A phenylalanine on a strand, close to a loop bearing a tyrosine and a proline, marks the binding site on this target, the glycosyl-hydrolase 97 C-terminal oligomerisation domain-containing protein from a Bacteroidota bacterium. All structures and binding effects here are model predictions, not experimental findings.

Target sequence: MDYTPGGYSNNTYDHLTTYGFELALTVILETGIMHHADTPGQTLGLPPYAVDFLKNVPVVWEETKFLAGYPGKDVVIARKNGKRWYIAGVNGENMEKELSIDLARLGTVPANIVLIIDGDGPRDLQSTEISPVDGKLNIRLQPYGGFTGSWE

Starting minibinder: SARAEFRFMMRIFSMLMKMLAKSDDDDEDVREALEFLIEIIGKIMEKILKEAKEEEEEEKKKQ

Modelled complex:
């Protein structure tokens, strides 16, 4: 089943959840689930870095670590395929929140993480590269927002 | 629309329930993440329904 980069169309998108939340689901949900979403991709608005992420995100995971969360409020996991780790998190609350995610459970804290996070609006994205501080990744989440990150 | 949004969340919820049913007790990190996310999706679905009811009441007041 081929992965389809057109899953996030501005013309038909009317969700409470942000694009960052929905990108995070590609890491959290089991393989192939996002491939079966009936997505009107005729008006693709995804930036190149999000397209690249969707092209490369694995469909099979060798290891999973639960890093942070509270039932019904938020969840952050990291998952590994080969030498590459992915981290993803979602905020299920109608308020901005900041999380400080301890990466110690991964054994080795990465020097740099390439992040995809929500932009100013629910259908906006941005990409940045940051370094953990004292082994922690600090992420601000939009209401119903999310993020992904990766490193080797 | 609220109906389309609810159907989207129902699809995610169904996928999560299927994944949870297939998960093994040996993979506690996956199970914990799924349970937390299921509760998140459930709360979002409740919010969608509440807002749809409020919109219907507001539309009636404008008519």
């Amino acid at each position: 089943m081929d992965y389809t980069p057109g899953g996030y169309s501005n013309n038909t998108y009317d969700h409470l959840t942000t694009y960052g939340f929905e990108l995070a689901l590609t890491v959290i949900l089991e393989t192939g689930i996002m491939h079966h979403a009936d997505t009107p991709g005729q008006t693709l608005g995804l930036p190149p870095y999000a397209v690249d992420f969707l092209k490369n995100v694995p469909v099979v995971w060798e290891e999973t670590k639960f890093l942070a969360g509270y039932p019904g409020k938020d969840v952050v996991i990291a998952r590994k395929n080969g030498k590459r780790w992915y981290i993803a998190g979602v905020n299920g609350e109608n308020m901005e929140k900041e999380l400080s995610i301890d990466l110690a459970r991964l054994g080795t804290v990465p020097a740099n993480i390439v992040l995809i996070i929500d932009g100013d609006g629910p259908r906006d994205l941005q990409s940045t590269e940051i370094s953990p501080v004292d082994g922690k990744l600090n992420i601000r989440l939009q209401p119903y927002g999310g993020f992904t990150g990766s490193w080797e | 629309s609220a109906r389309a949004e609810f159907r989207f969340m129902m699809r995610i919820f169904s996928m999560l329930m299927k994944m949870l049913a297939k998960s093994d007790d040996d993979d506690e990190d996956v199970r914990e993440a799924l349970e937390f996310l299921i509760e998140i999706i459930g709360k979002i679905m409740e919010k969608i329904l509440k807002e749809a009811k409020e919109e219907e009441e507001e539309e009636k007041k404008k008519q």

The binder's first helix runs from target H15 toward L29, while its second covers target F66, P71 and F21. Each step mutates the baseline, the best design so far, which is initially the starting minibinder. Mutations always refer to the binder.

## Step 1: E5L

What happens when E5, in the first helix, becomes leucine? E5L brings a large predicted loss. The glutamate lies against target H15 and L16 and hydrogen-bonds to the L16 backbone. Leucine's side chain cannot make that bond, a plausible cause, though the variant has no reliable placement to inspect.

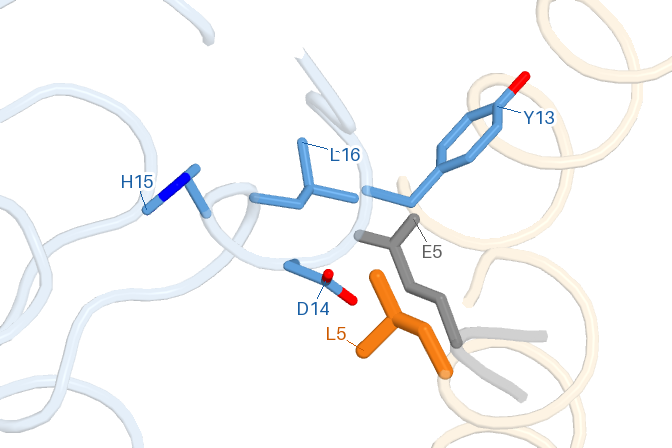
E5L near target Y13, D14, H15 and L16, with the old side chain gray, the new one orange and target residues blue. These views use one predicted model apiece and draw its polar contacts as dashes; the text follows the consensus of the predictions, so the two can differ.

## Step 2: D29E and E39Q

How does the second helix take D29E with E39Q? Predicted binding is essentially unchanged. The longer E29 still touches target T64, K65 and F66, keeping the hydrogen bond to the F66 backbone and the salt bridge with R105. Uncharged Q39 still rests on target P71, and binder A33 now meets target F66. The main interactions survive, which probably explains the tie.

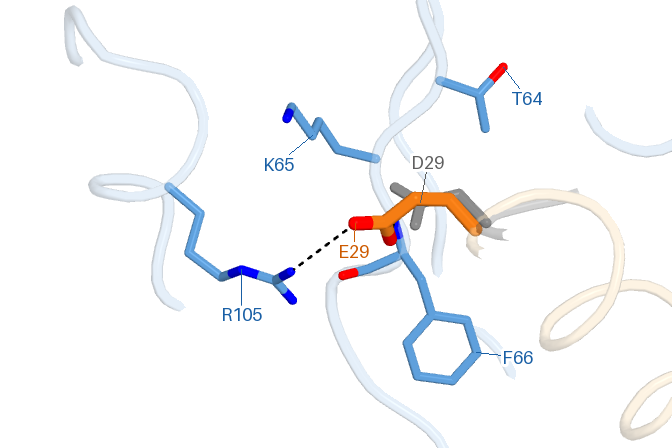
D29E with target T64, K65, F66 and R105.

## Step 3: K47R

Does arginine differ from lysine at position 47? K47R performs about the same in silico. It keeps lysine's contacts with target L16 and Y144, reaches N94 and adds a hydrogen bond to Y144. Extra contacts alone evidently do not guarantee a gain.

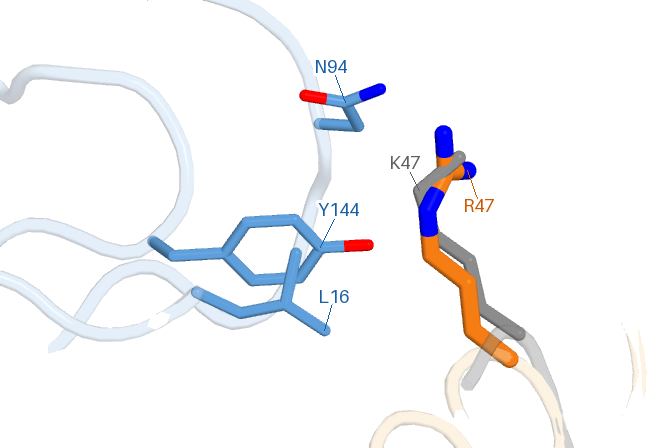
K47R beside target L16, N94 and Y144.

## Step 4: E39D

What follows from shortening E39 to aspartate? With E39D, the modelled interface holds steady. Both acids lean on target P71, so this contact appears to tolerate the shorter reach.

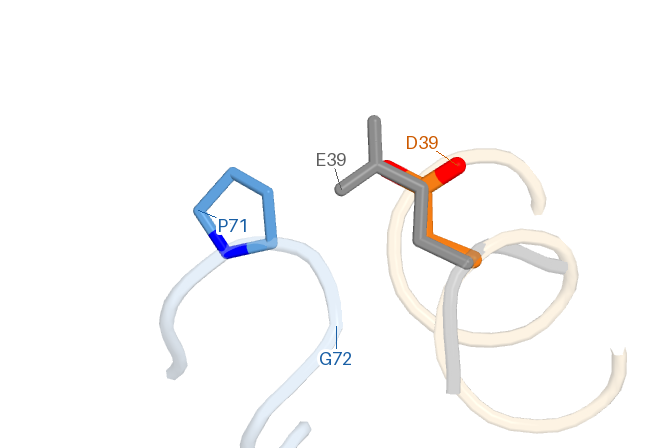
E39D next to target P71 and G72.

## Step 5: M9Y

What does tyrosine do in place of M9? M9Y is predicted to bind more tightly and becomes the baseline. Methionine simply touches target T17. Tyrosine keeps that contact and hydrogen-bonds to T17 and to the backbone of target L16 and T17. A hydroxyl held out on a rigid ring seems well suited to this loop's polar groups, even though binder I44 loses contact with target F21.

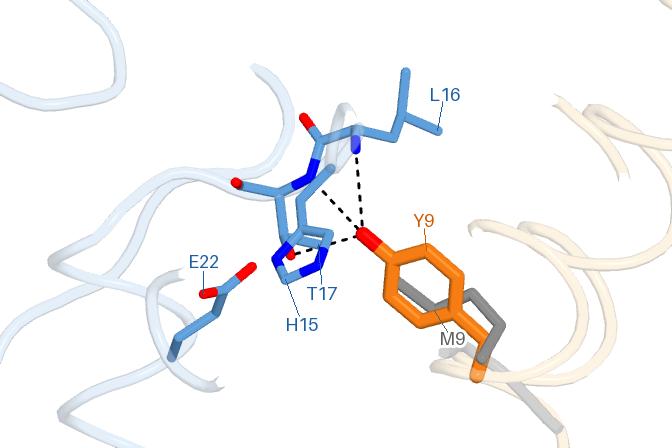
M9Y with target H15, L16, T17 and E22.

## Step 6: M19Q and F36I

What comes of pairing M19Q with F36I? The pair leaves predicted binding about level, and neither is kept. M19 touches target L29 and E30; glutamine gives up L29 but hydrogen-bonds to the backbone of target I28 and E30. Isoleucine covers the same target patch as F36, namely F66, G69, Y70, P71 and V75, and binder F8 picks up target Y13. Both mutations could be neutral, or their effects could cancel.

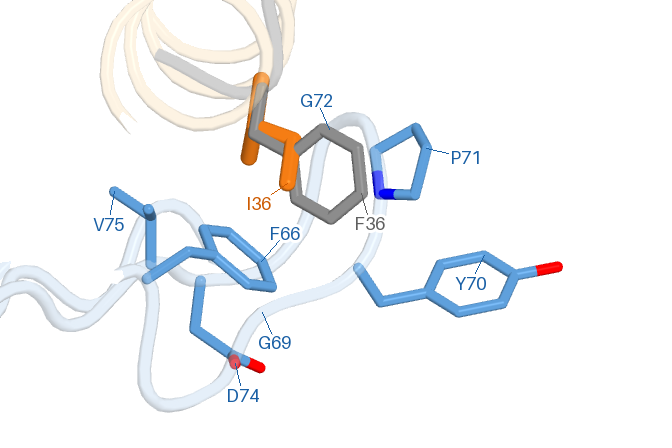
F36I among target F66, G69, Y70, P71, G72, D74 and V75.

## Step 7: S1N and A4V

How do S1N and A4V affect the binder's N-terminal end? They yield no clear predicted change. Where serine grazes target T12, asparagine settles against Y13, while valine only brushes the Y13 that alanine contacts. This looks like an exchange of minor contacts at the rim.

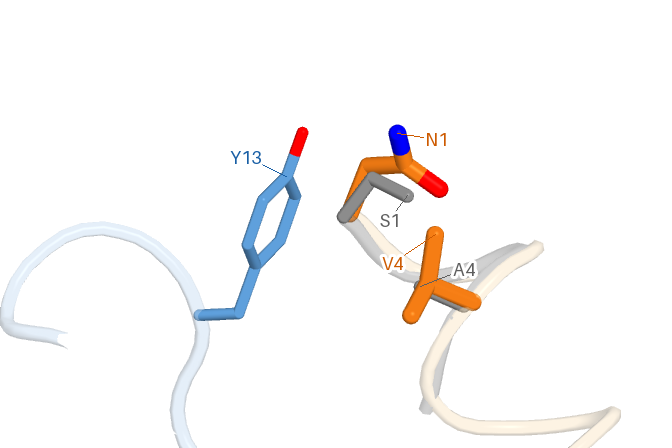
A4V and S1N near target Y13.

## Step 8: E5T and M15Y

How does the first helix respond to E5T with M15Y? The modelled interface deteriorates sharply. On this baseline E5 touches target D14 and H15 and bonds to the L16 backbone. The shorter threonine touches only D14 and bonds to its backbone instead. Y15 meets target L29 as methionine does, and binder I48 gains target L16. The lost bond is a reasonable suspect, but the bulky tyrosine cannot be cleared.

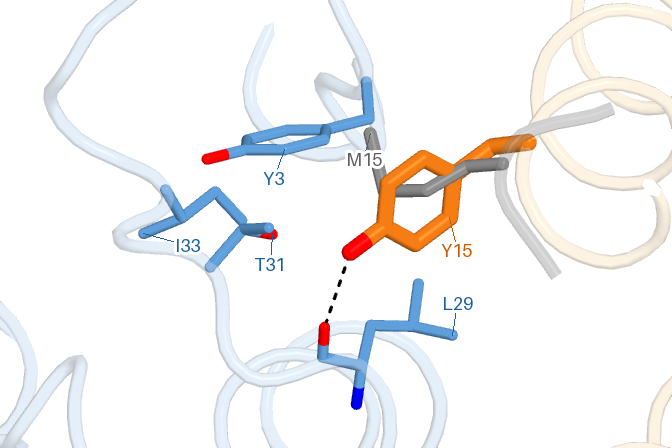
M15Y with target Y3, L29, T31 and I33.

## Step 9: E39S

What if E39 becomes serine? E39S is expected to be a much weaker binder. No dependable pose emerges to compare with glutamate's contact on target P71. Serine may be too small there, or less favorable to the helix, but the contacts do not explain so large a drop.

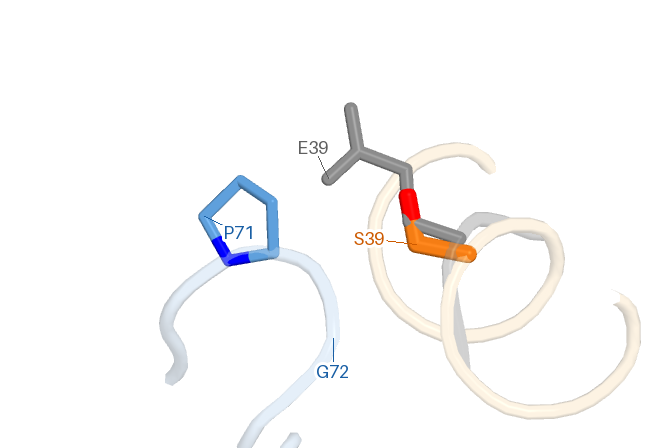
E39S beside target P71 and G72.

## Step 10: Y9M and E39S

What results from combining Y9M with E39S? This variant underperforms in silico. Methionine keeps the contact with target T17 but loses tyrosine's hydrogen bonds. S39 trades target P71 for a bond to the G72 backbone, while binder L37 and I44 regain target V75 and F21, respectively. Either mutation could contribute. The decline is milder than with E39S alone, so the size of serine's penalty is uncertain.

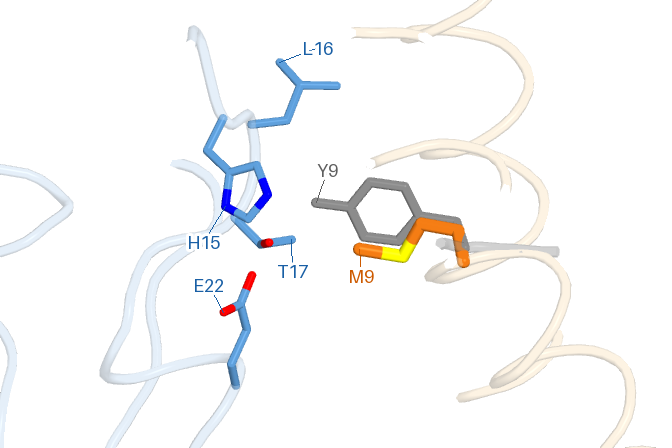
Y9M with target H15, L16, T17 and E22.

## Step 11: E5D and E39D

What happens when E5D and E39D shorten two acids at once? The result is a predicted loss. D5 retains target H15 but loses D14 and the bond to the L16 backbone. D39 stays on target P71, and binder L37 gains target V75. Since E39D is neutral on the starting design, position 5 is the likelier cause: the same charge apparently cannot make up for less reach.

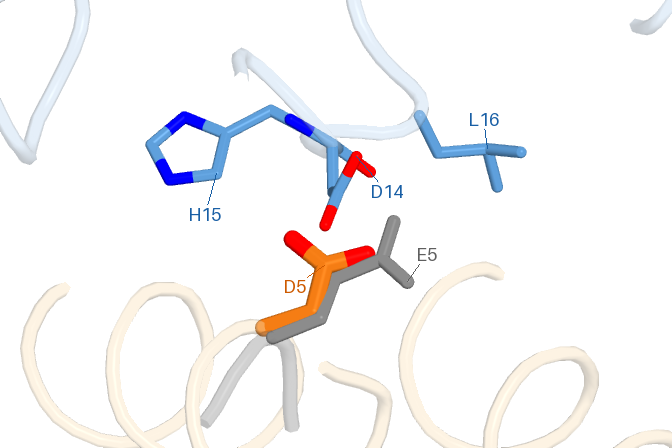
E5D near target D14, H15 and L16.

## Step 12: A2L

What does leucine do in place of A2? A2L is predicted to bind far more weakly. Alanine has no consistent target contact, whereas leucine meets target Y13. Meanwhile binder E5 loses its bond to target L16, F8 leaves target E22, and I12 leaves target L25. The new contact may draw the first helix out of position.

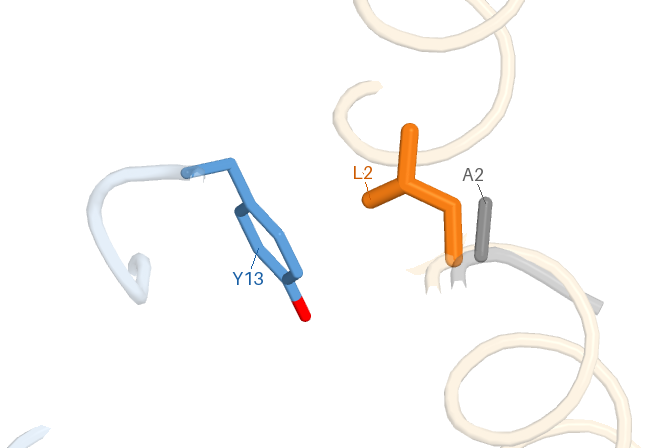
A2L near target Y13, with the old binder laid onto the new pose.

## Step 13: L16Y and D29G

How does the binder fare with L16Y and D29G? It underperforms badly in silico. Binder L16 rests on target L29, but the tyrosine finds no lasting partner. G29 only skims target T64 and F66, losing K65, the F66 backbone bond and the R105 salt bridge. Binder L37 also shifts from target I28 to L29. Both helices give up contacts, so the blame cannot be assigned to either mutation.

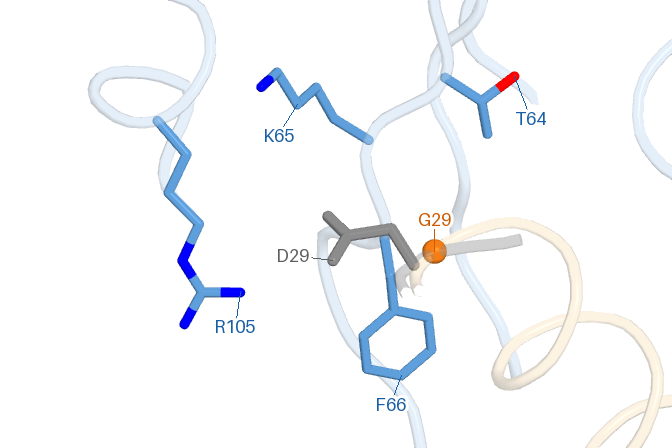
D29G with target T64, K65, F66 and R105.

## Step 14: E5K and E39H

What is the effect of E5K together with E39H? A steep predicted loss follows. The model cannot place this variant with confidence, so the fate of E5's bond to target L16 and E39's contact with target P71 is unknown. Lysine cannot accept a hydrogen bond as glutamate can, which may matter, but histidine may also contribute.

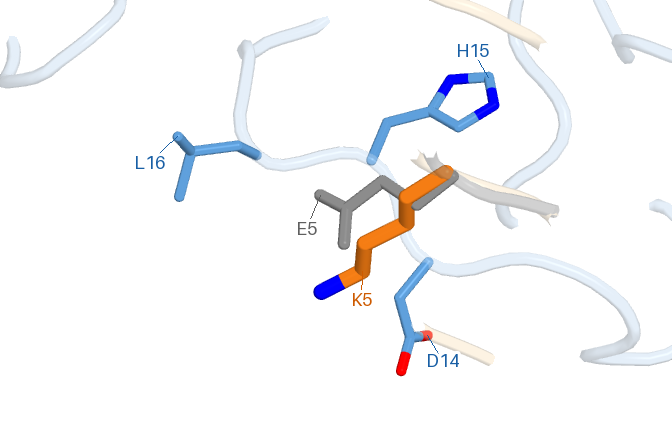
E5K near target D14, H15 and L16, with the variant laid onto the earlier design's pose.

## Step 15: M19Q and E32R

What does M19Q do alongside E32R? The modelled interface improves, and both mutations enter the baseline. Q19 keeps methionine's contacts with target L29 and E30 and adds a hydrogen bond to the E30 backbone. R32 lies against target F66, as glutamate does, and binder E39 now also touches target G72. Glutamine's amide suits an exposed backbone, and arginine can pair favorably with an aromatic ring. Neither is tested alone, so the credit belongs to the pair.

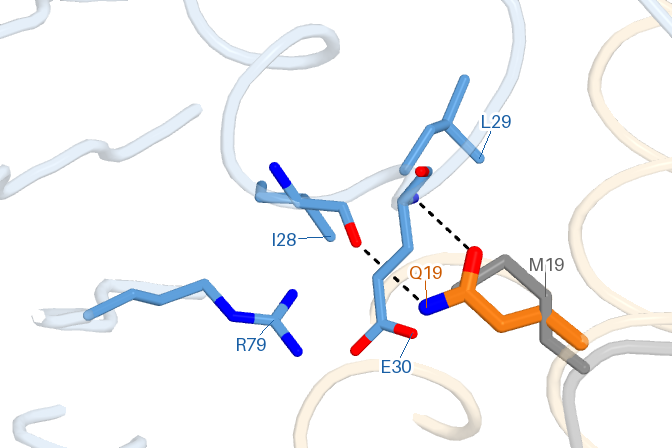
M19Q with target I28, L29, E30 and R79.

## Step 16: A2L

How does A2L behave on this baseline? Predicted binding hardly moves. Like alanine, leucine now makes no stable target contact; binder D29 gains target T64 and K47 loses target Y144. The contrast with step 12 suggests that the harm there comes with the shifted pose, rather than from leucine in every setting.

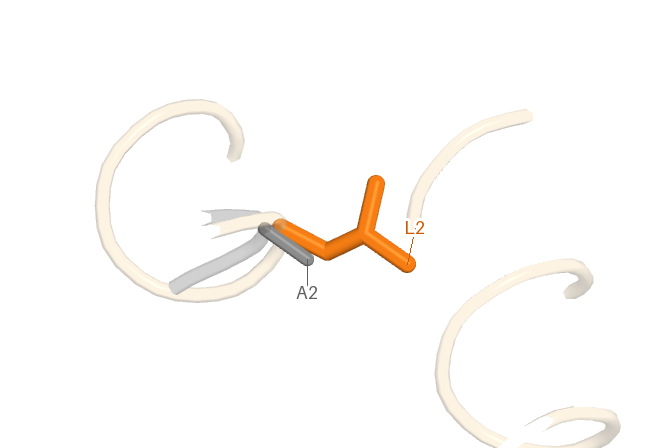
A2L, with no target residue close enough to be drawn.

## Step 17: E5Q and L34I

What changes with E5Q and L34I? The variant matches the baseline in silico and is not carried forward. Q5 loses target D14 but keeps H15 and the bond to the L16 backbone. Position 34 just grazes target I28 with either side chain. Glutamine shares glutamate's length and can also accept a hydrogen bond, suggesting that these features matter more at position 5 than charge.

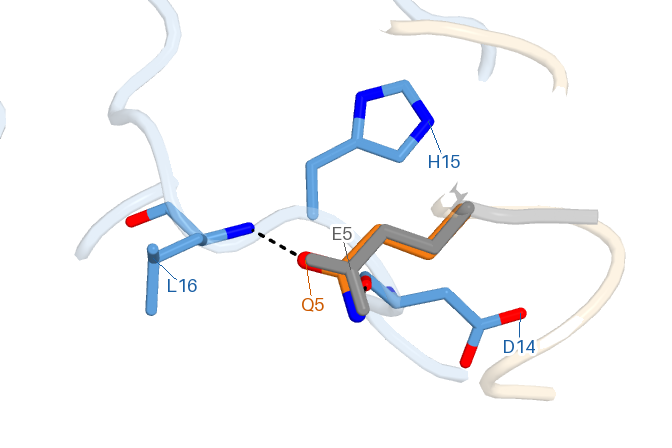
E5Q beside target D14, H15 and L16.

## What the target wants

The best design comes from step 15 and carries M9Y, M19Q and E32R. It outperforms the start in silico, with a confidently predicted interface.

Final sequence: SARAEFRFYMRIFSMLMKQLAKSDDDDEDVRRALEFLIEIIGKIMEKILKEAKEEEEEEKKKQ

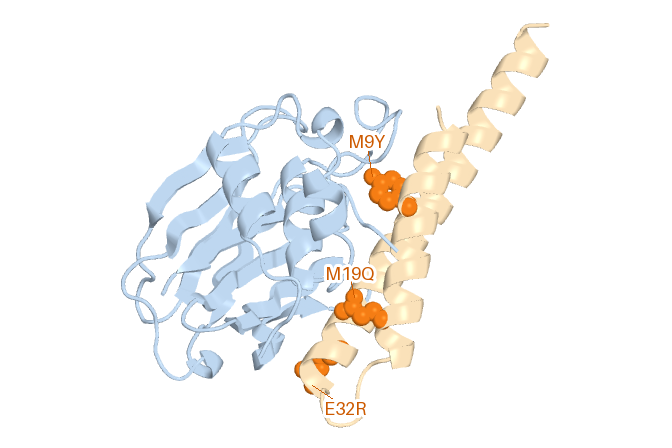
The final complex, with the target pale blue, the binder pale orange and side chains that differ from the start as orange spheres.

Along the first helix, the predictions favor side chains that hydrogen-bond to the target's loop backbone. Position 5 needs the reach of glutamate or glutamine toward target L16, and position 9 does better with tyrosine than methionine at target L16 and T17. Glutamine at 19, by target E30, is favored together with arginine at 32, on target F66.

Along the second helix, the models support an acid at 29 facing target R105 and a hydrophobic residue at 36 on the target patch around F66 and V75. Binder I12, L37, I40 and I41 supply nonpolar packing around target F21, L25 and I28, though none is mutated here. Position 39 accepts glutamate, aspartate or glutamine, and 47 accepts lysine or arginine.

The predictions argue against leucine at 5 and serine at 39 and, on evidence from paired mutations, against short or positive side chains at 5 and L16Y with D29G. Leucine at 2 offers no predicted benefit and may unsettle the first helix.